Nanobody variants against a fission yeast NADH-ubiquinone oxidoreductase subunit homolog

The target is C11E3.12, the mitochondrial NADH-ubiquinone oxidoreductase 24 kDa subunit homolog of Schizosaccharomyces pombe. The site takes in the start of the chain and nearby helices and loops.

Target sequence: MKPIRFFKPENLQLAKAILARYPLRFQSAALVPLLDLAQRQHGTWIPPTAMYEIASLAGVSIDYVHSLILAYPNDFFWRPKKPRVRICNSWMCQQAAEEQGNSNWDSQCRSVATKYGFDVENTGCLGNCFQGPAMWINDKIYGVNTKEKLVDIMEALTQKKN

The binder is a 122-residue nanobody with three binding loops, CDR1 to CDR3.

Starting sequence: EVQLVESGGGLVQPGGSLRLSCAASGFTFSEYAMGWFRQAPGQEREFVALITWSGGGTEYEDSAKGRFTISRDNAKNTVYLQMNSLKPEDTGVYFCAASYGLWYDSRGYNRWGQGTQVTVSS

A model of the two together, with the target as the first chain:
């Protein structure tokens, strides 16, 4: 019989080493480092399987693990971040879009990004206006001057093709 | 099939010593923390000792500290309990148990042996 597993083999060994550093009667003290390790492995948030494995390893209740995640809302996240696009609305990017014939560029980007499930925000200058209108897609800066380029990027990031 | 088989129990006089062994099979022994529990007639199983996955950490119930030593040999899939300076109140059935994690409560252990009787009397 095998337990439910979240941690990759190397991270499971690290988790056990973390637990070994704390008094066995106070294993709850190891939960913050364990949650950090779990979030780093998963990416940006802590899934329920990680919470259950941490609770099992540390000998604490799942409710206690969940409450600790909620107590550190700036550090630990219990659901996936929505993918997002931040569209530069600086004067320079607006001029660049206009010079390329894209007078409705902001609206077109919002339509495309929303179609692919991204949250859309505006932002100030990203420091990349010379590469055309700039945007951040999942914290990466892109210079995007055509709808076709934007669609290509969105398809690559979601592994969909229209 | 998962199995835990205890041995080494018996009758001993107060002040005597016993060494319990627990042979494990049917699972990856090194992935589990191991514990020993004791049960007197009409009572619940009580925590005696636990040992971490690698053997690097141990913990004991208060009356066992200084008298009992838990150890494990992951190459032989075996956990041991060396019991010294035995007292009549140590009498009971001793169970070996396996847990994924570090649990002091019997509810955290989902694999149990059949037990070995330890009797300490004159």
């Amino acid at each position: 019989m095998k337990p439910i597993r979240f941690f990759k083999p190397e991270n499971l060994q690290l988790a056990k080493a973390i637990l070994a550093r704390y008094p066995l009667r106070f294993q709850s003290a190891a939960l913050v480092p364990l949650l950090d390790l779990a979030q780093r492995q998963h990416g940006t948030w802590i899934p329920p399987t990680a919470m259950y494995e941490i609770a099992s390893l540390a000998g604490v209740s799942i409710d206690y693990v969940h409450s600790l995640i909620l107590a550190y809302p700036n550090d630990f996240f219990w659901r996936p971040k929505k993918p997002r696009v931040r569209i530069c609305n600086s004067w320079m990017c607006q001029q660049a879009a206009e010079e390329q014939g894209n007078s409705n560029w902001d609206s077109q980007c919002r339509s495309v990004a929303t179609k692919y499930g991204f949250d859309v925000e505006n932002t100030g200058c990203l420091g990349n206006c010379f590469q055309g209108p700039a945007m951040w897609i999942n914290d990466k800066i892109y210079g995007v001057n055509t709808k076709e380029k934007l669609v290509d990027i969105m398809e690559a990031l979601t592994q969909k093709k229209n | 099939e998962v199995q835990l088989v205890e041995s080494g129990g018996g009758l001993v006089q107060p002040g005597g010593s016993l060494r319990l062994s627990c042979a494990a099979s049917g699972f990856t022994f090194s992935e589990y923390a191991m514990g020993w529990f004791r049960q007197a007639p009409g009572q619940e199983r009580e925590f005696v000792a636990l040992i971490t996955w690698s053997g690097g950490g141990t913990e004991y119930e208060d009356s066992a500290k200084g008298r009992f030593t838990i150890s494990r040999d992951n190459a032989k899939n075996t956990v041991y309990l060396q019991m010294n300076s035995l007292k009549p109140e140590d009498t009971g059935v001793y169970f070996c148990a396996a847990s994924y994690g570090l649990w002091y409560d019997s509810r955290g252990y989902n694999r149990w042996g059949q037990g070995t009787q330890v009797t300490v009397s004159s």

Numbering runs sequentially along each chain, not by an antibody scheme. All structures and shifts in binding are computed, and none is measured. Each design modifies the baseline, meaning the best design so far, and is compared with it. Changes carry forward only where stated.

Design 1. Binder tyrosine 100 changes to leucine. This CDR3 tyrosine rests against target Pro3, Glu53 and Leu57 and hydrogen-bonds to Glu53. For this change, predicted binding is much lower. No reliable bound arrangement emerges, perhaps because leucine offers neither a broad ring nor a side-chain hydrogen-bond donor.

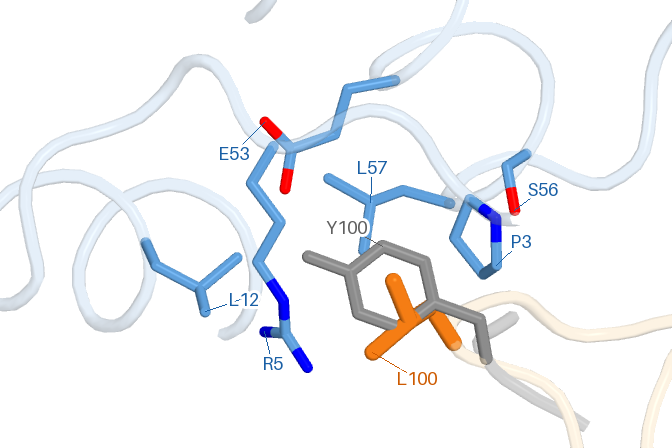
Tyrosine 100 (gray, old) to leucine (orange, new), with target residues including Pro3, Glu53 and Leu57 in blue. Throughout, dashed lines are the polar contacts of just the one model drawn; the discussion ignores those that don't recur across predictions.

Design 2. Binder tryptophan 103 changes to asparagine in CDR3. The tryptophan hydrogen-bonds to the backbone of target Ser56 and lies against Gly59 and Val60. With asparagine, predicted binding deteriorates sharply versus the baseline. The binder cannot be placed with confidence. Asparagine can donate a hydrogen bond, but probably lacks the reach and surface to replace the ring.

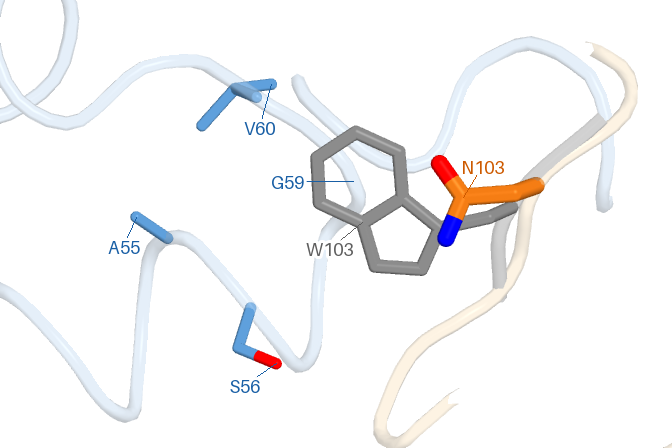
Tryptophan 103 to asparagine, with target Ser56, Gly59 and Val60.

Design 3. Binder glutamate 59 changes to asparagine in CDR2. The glutamate touches target Leu24 and Arg25 and forms a salt bridge with the arginine. The takeaway is that predicted binding deteriorates greatly. The modelled complex is uncertain, but a neutral amide cannot form that salt bridge, which may explain the loss.

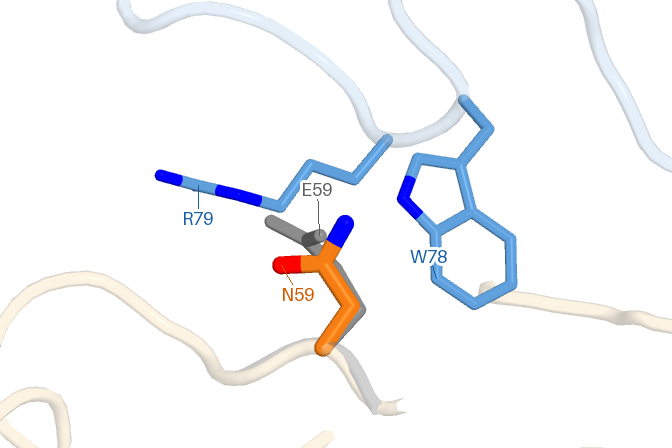
Glutamate 59 to asparagine, with the old binder overlaid on the new pose and target Trp78 and Arg79 drawn.

Design 4. Binder glutamate 59, the partner of target Arg25, changes to aspartate. Grafting this onto the baseline improves its predicted grip, and Asp59 carries forward. The shorter acid keeps the salt bridge but no longer touches target Leu24, and binder Tyr104 loses a hydrogen bond to the Leu24 backbone. Together with design 3, this suggests that the negative charge matters. The contacts do not explain why the shorter acid does better.

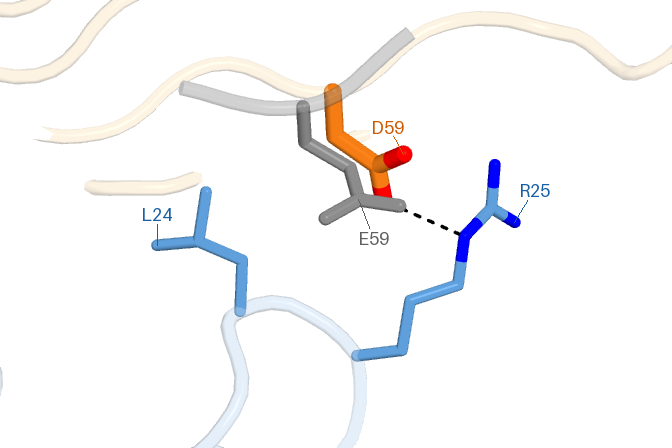
Glutamate 59 to aspartate, with target Leu24 and Arg25.

Design 5. Binder glycine 57 changes to glutamate in CDR2, and leucine 102 to valine in CDR3. The glycine grazes target Leu24, while the leucine touches target Gln27 and shares a backbone hydrogen bond with Leu57. For this pair, predicted binding is lower. Both new residues lean on target Leu24, and contacts appear elsewhere with Met1, Pro3 and Ser56. However, position 102 loses both earlier interactions, and binder Asp59 fits less closely against Arg25. These losses may outweigh the gains, though neither change is tested alone.

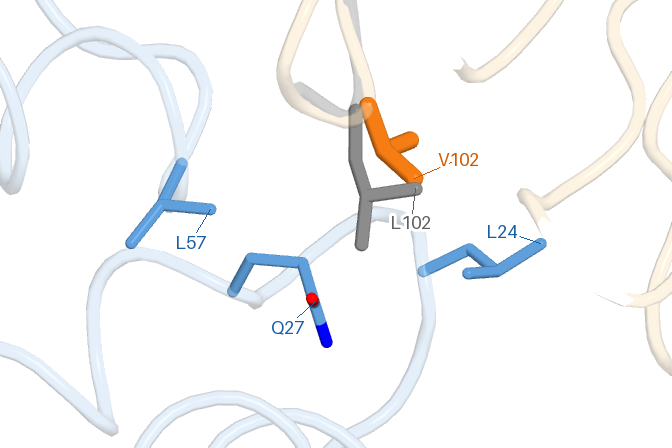
Leucine 102 to valine, with target Leu24, Gln27 and Leu57.

Design 6. Binder tyrosine 104, which lies in CDR3 against target Leu24 and Arg25, changes to tryptophan. Predicted binding falls far below the baseline. No dependable pose results, possibly because the larger ring does not fit beside this target loop.

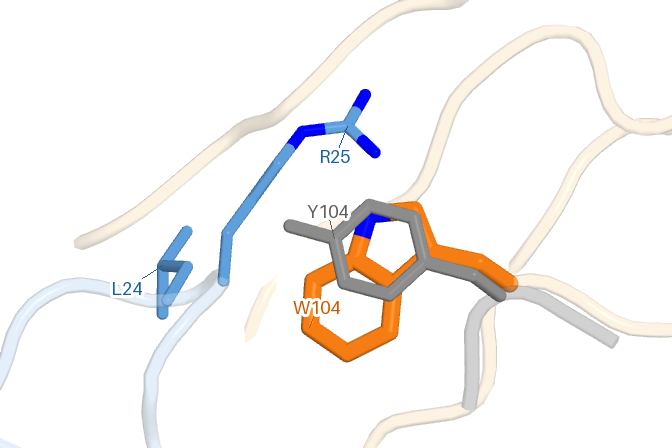
Tyrosine 104 to tryptophan, with target Leu24 and Arg25.

Design 7. Binder tyrosine 100 changes to phenylalanine and asparagine 110 to isoleucine, both in CDR3. The tyrosine contacts target Pro3, Glu53 and Leu57, and the asparagine touches Met1. The takeaway for this pair is a steep drop in predicted binding. The new contacts are uncertain. Phenylalanine lacks the hydroxyl that bonds to Glu53, a plausible cause, but the isoleucine could also be responsible.

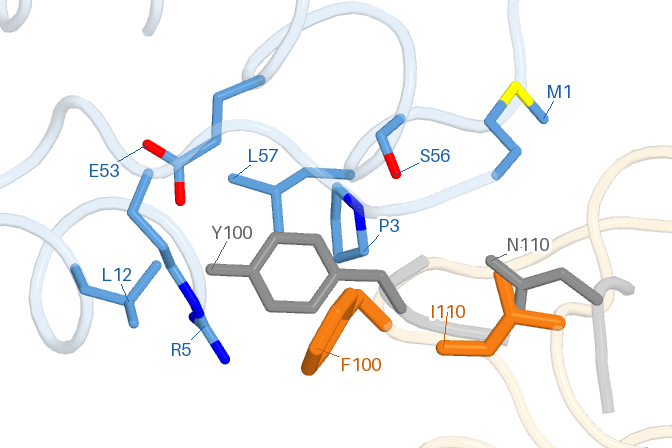
Tyrosine 100 to phenylalanine and asparagine 110 to isoleucine, with target Met1, Pro3, Glu53 and Leu57.

Design 8. Binder tyrosine 100 changes to tryptophan and arginine 111 to tyrosine, both in CDR3. Tyr100 bonds to target Glu53 and touches Pro3 and Leu57, whereas Arg111 only brushes Met1. Grafting both onto the baseline improves its modelled grip, and both carry forward. Trp100 keeps the Glu53 hydrogen bond and also reaches target Arg5 and Leu12, while Tyr111 skims the first three target residues. Binder Tyr32 now meets Pro3, and the backbones of binder Glu31 and Asn110 bond to Lys16 and Met1 respectively. Some contact with target Leu24 and Arg25 is lost. A larger ring that retains a donor plausibly helps, but the two changes cannot be credited separately.

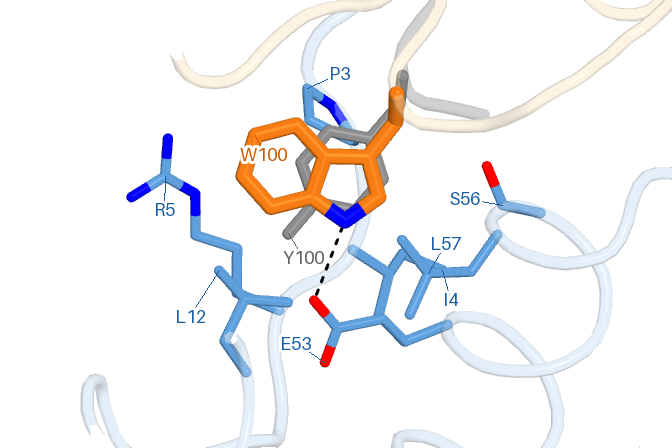
Tyrosine 100 to tryptophan, with target Pro3, Arg5, Leu12, Glu53 and Leu57.

Design 9. Binder tryptophan 103 changes to phenylalanine. The tryptophan covers target Ser56, Gly59 and Val60 and bonds to the Ser56 backbone. For this change, expected binding is far lower. Phenylalanine still touches Ser56 and Gly59 but loses Val60 and the hydrogen bond. Backbone bonds from binder Tyr60 to target Arg25 and binder Leu102 to target Leu57 also disappear. With design 2, this suggests that the position needs both ring size and a donor.

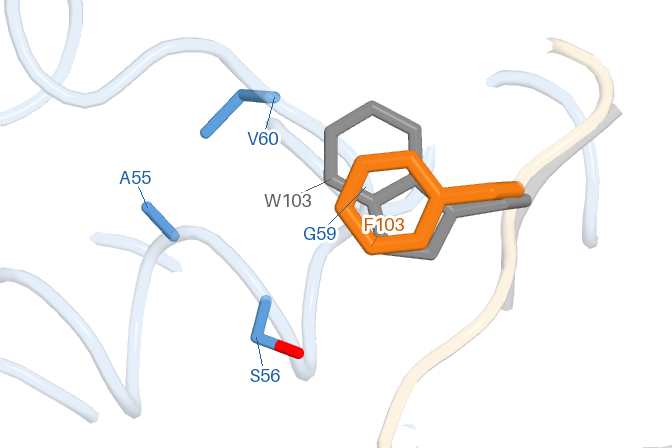
Tryptophan 103 to phenylalanine, with target Ser56, Gly59 and Val60.

Design 10. Binder tyrosine 32, a CDR1 residue resting on target Pro3, changes to isoleucine. Predicted binding deteriorates severely versus the baseline. The binder's placement is unresolved. Aromatic rings often stack well on proline, and a branched side chain may be a poor substitute.

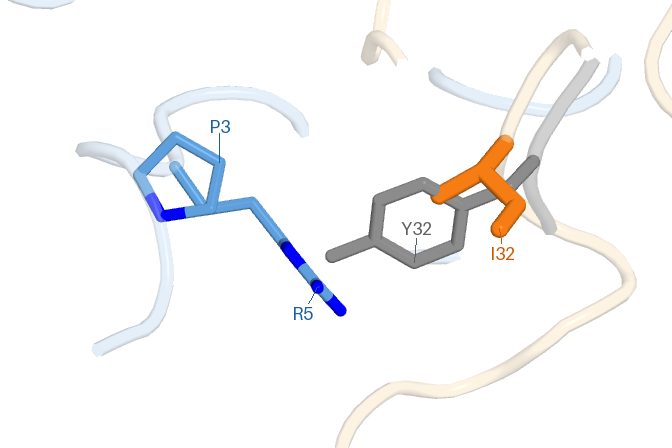
Tyrosine 32 to isoleucine, with target Pro3 and Arg5.

Design 11. Binder glutamate 31 changes to leucine in CDR1, and glycine 101 to tyrosine in CDR3. The glutamate forms a salt bridge with target Arg5 and bonds through its backbone to Lys16. The glycine lightly contacts target Ser56 and Leu57. The takeaway is much weaker predicted binding. No trustworthy complex forms in the model. Tyrosine may crowd the loop, or leucine may suit the positively charged surroundings poorly, and this pair cannot distinguish the two.

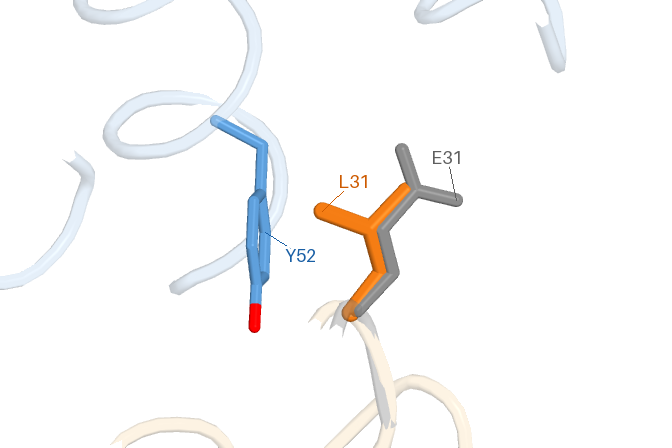
Glutamate 31 to leucine, with the old binder overlaid on the new pose and target Tyr52 drawn.

Design 12. Binder tyrosine 32, still against target Pro3, changes to histidine. Grafting this onto the baseline greatly loosens its predicted grip. Contacts cannot be assigned reliably. Aromatic character alone seems insufficient, perhaps because histidine's ring is smaller and more polar.

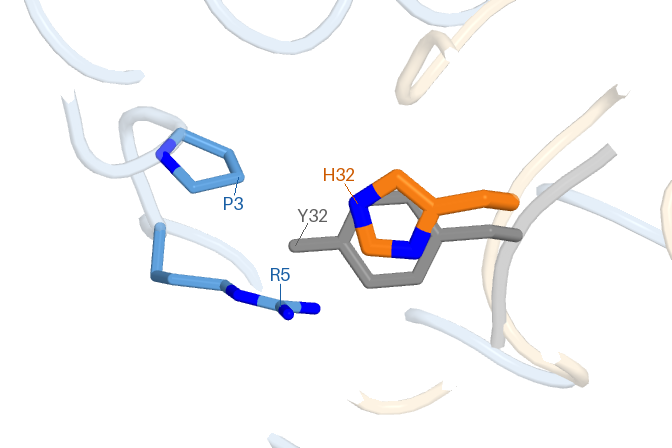
Tyrosine 32 to histidine, with target Pro3 and Arg5.

Design 13. Binder glutamate 31 changes to aspartate and glycine 57 to serine. The glutamate engages target Arg5 and Lys16, and the glycine just reaches Leu24. For this pair, predicted binding is higher, and both changes carry forward. Asp31 keeps the backbone bond to Lys16 but gives up the Arg5 salt bridge, while Ser57 settles against Leu24. That added contact may help, although neither change is isolated, and glutamate also makes it in the poorer design 5.

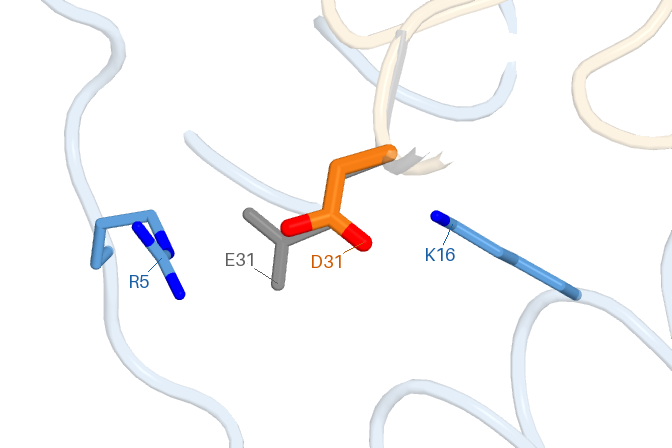
Glutamate 31 to aspartate, with target Arg5 and Lys16.

Design 14. Binder tyrosine 32, the neighbor of target Pro3, changes to arginine. Predicted binding deteriorates sharply versus the baseline. The pose is again uncertain. Losing the tyrosine ring is a likely cause, as with the other replacements here, and repulsion from target Arg5 may add to it.

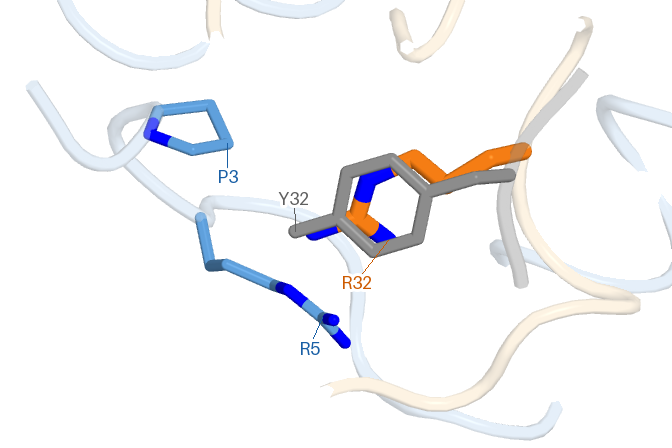
Tyrosine 32 to arginine, with target Pro3 and Arg5.

The best overall is design 13, whose predicted binding is far better than the start's and whose interface is modelled with confidence. It carries Asp31, Ser57, Asp59, Trp100 and Tyr111.

Final sequence: EVQLVESGGGLVQPGGSLRLSCAASGFTFSDYAMGWFRQAPGQEREFVALITWSGGSTDYEDSAKGRFTISRDNAKNTVYLQMNSLKPEDTGVYFCAASWGLWYDSRGYNYWGQGTQVTVSS

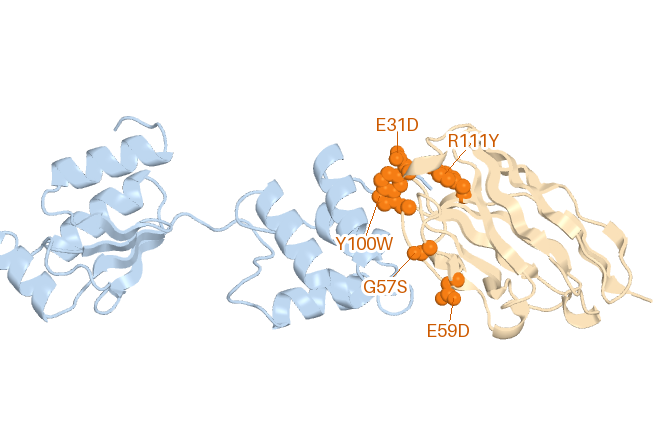
The final complex, with the target pale blue, the binder pale orange and side chains that differ from the start as orange spheres.

The predictions favor an interface carried by aromatic binder residues. Positions 100 and 103 suit large rings with hydrogen-bond donors, with tryptophans bonding to target Glu53 and the Ser56 backbone respectively. Tyrosine is preferred at 32, against target Pro3, and at 104, against target Leu24 and Arg25. Position 59 favors an acid facing Arg25, with aspartate ahead of glutamate. Support for binder Asp31, Ser57, Trp100 and Tyr111, and for retaining Gly101, Leu102 and Asn110, comes only from paired changes. The predictions argue against removing the donors at 100 and 103, shrinking 103, neutralizing 59, enlarging 104 or replacing Tyr32.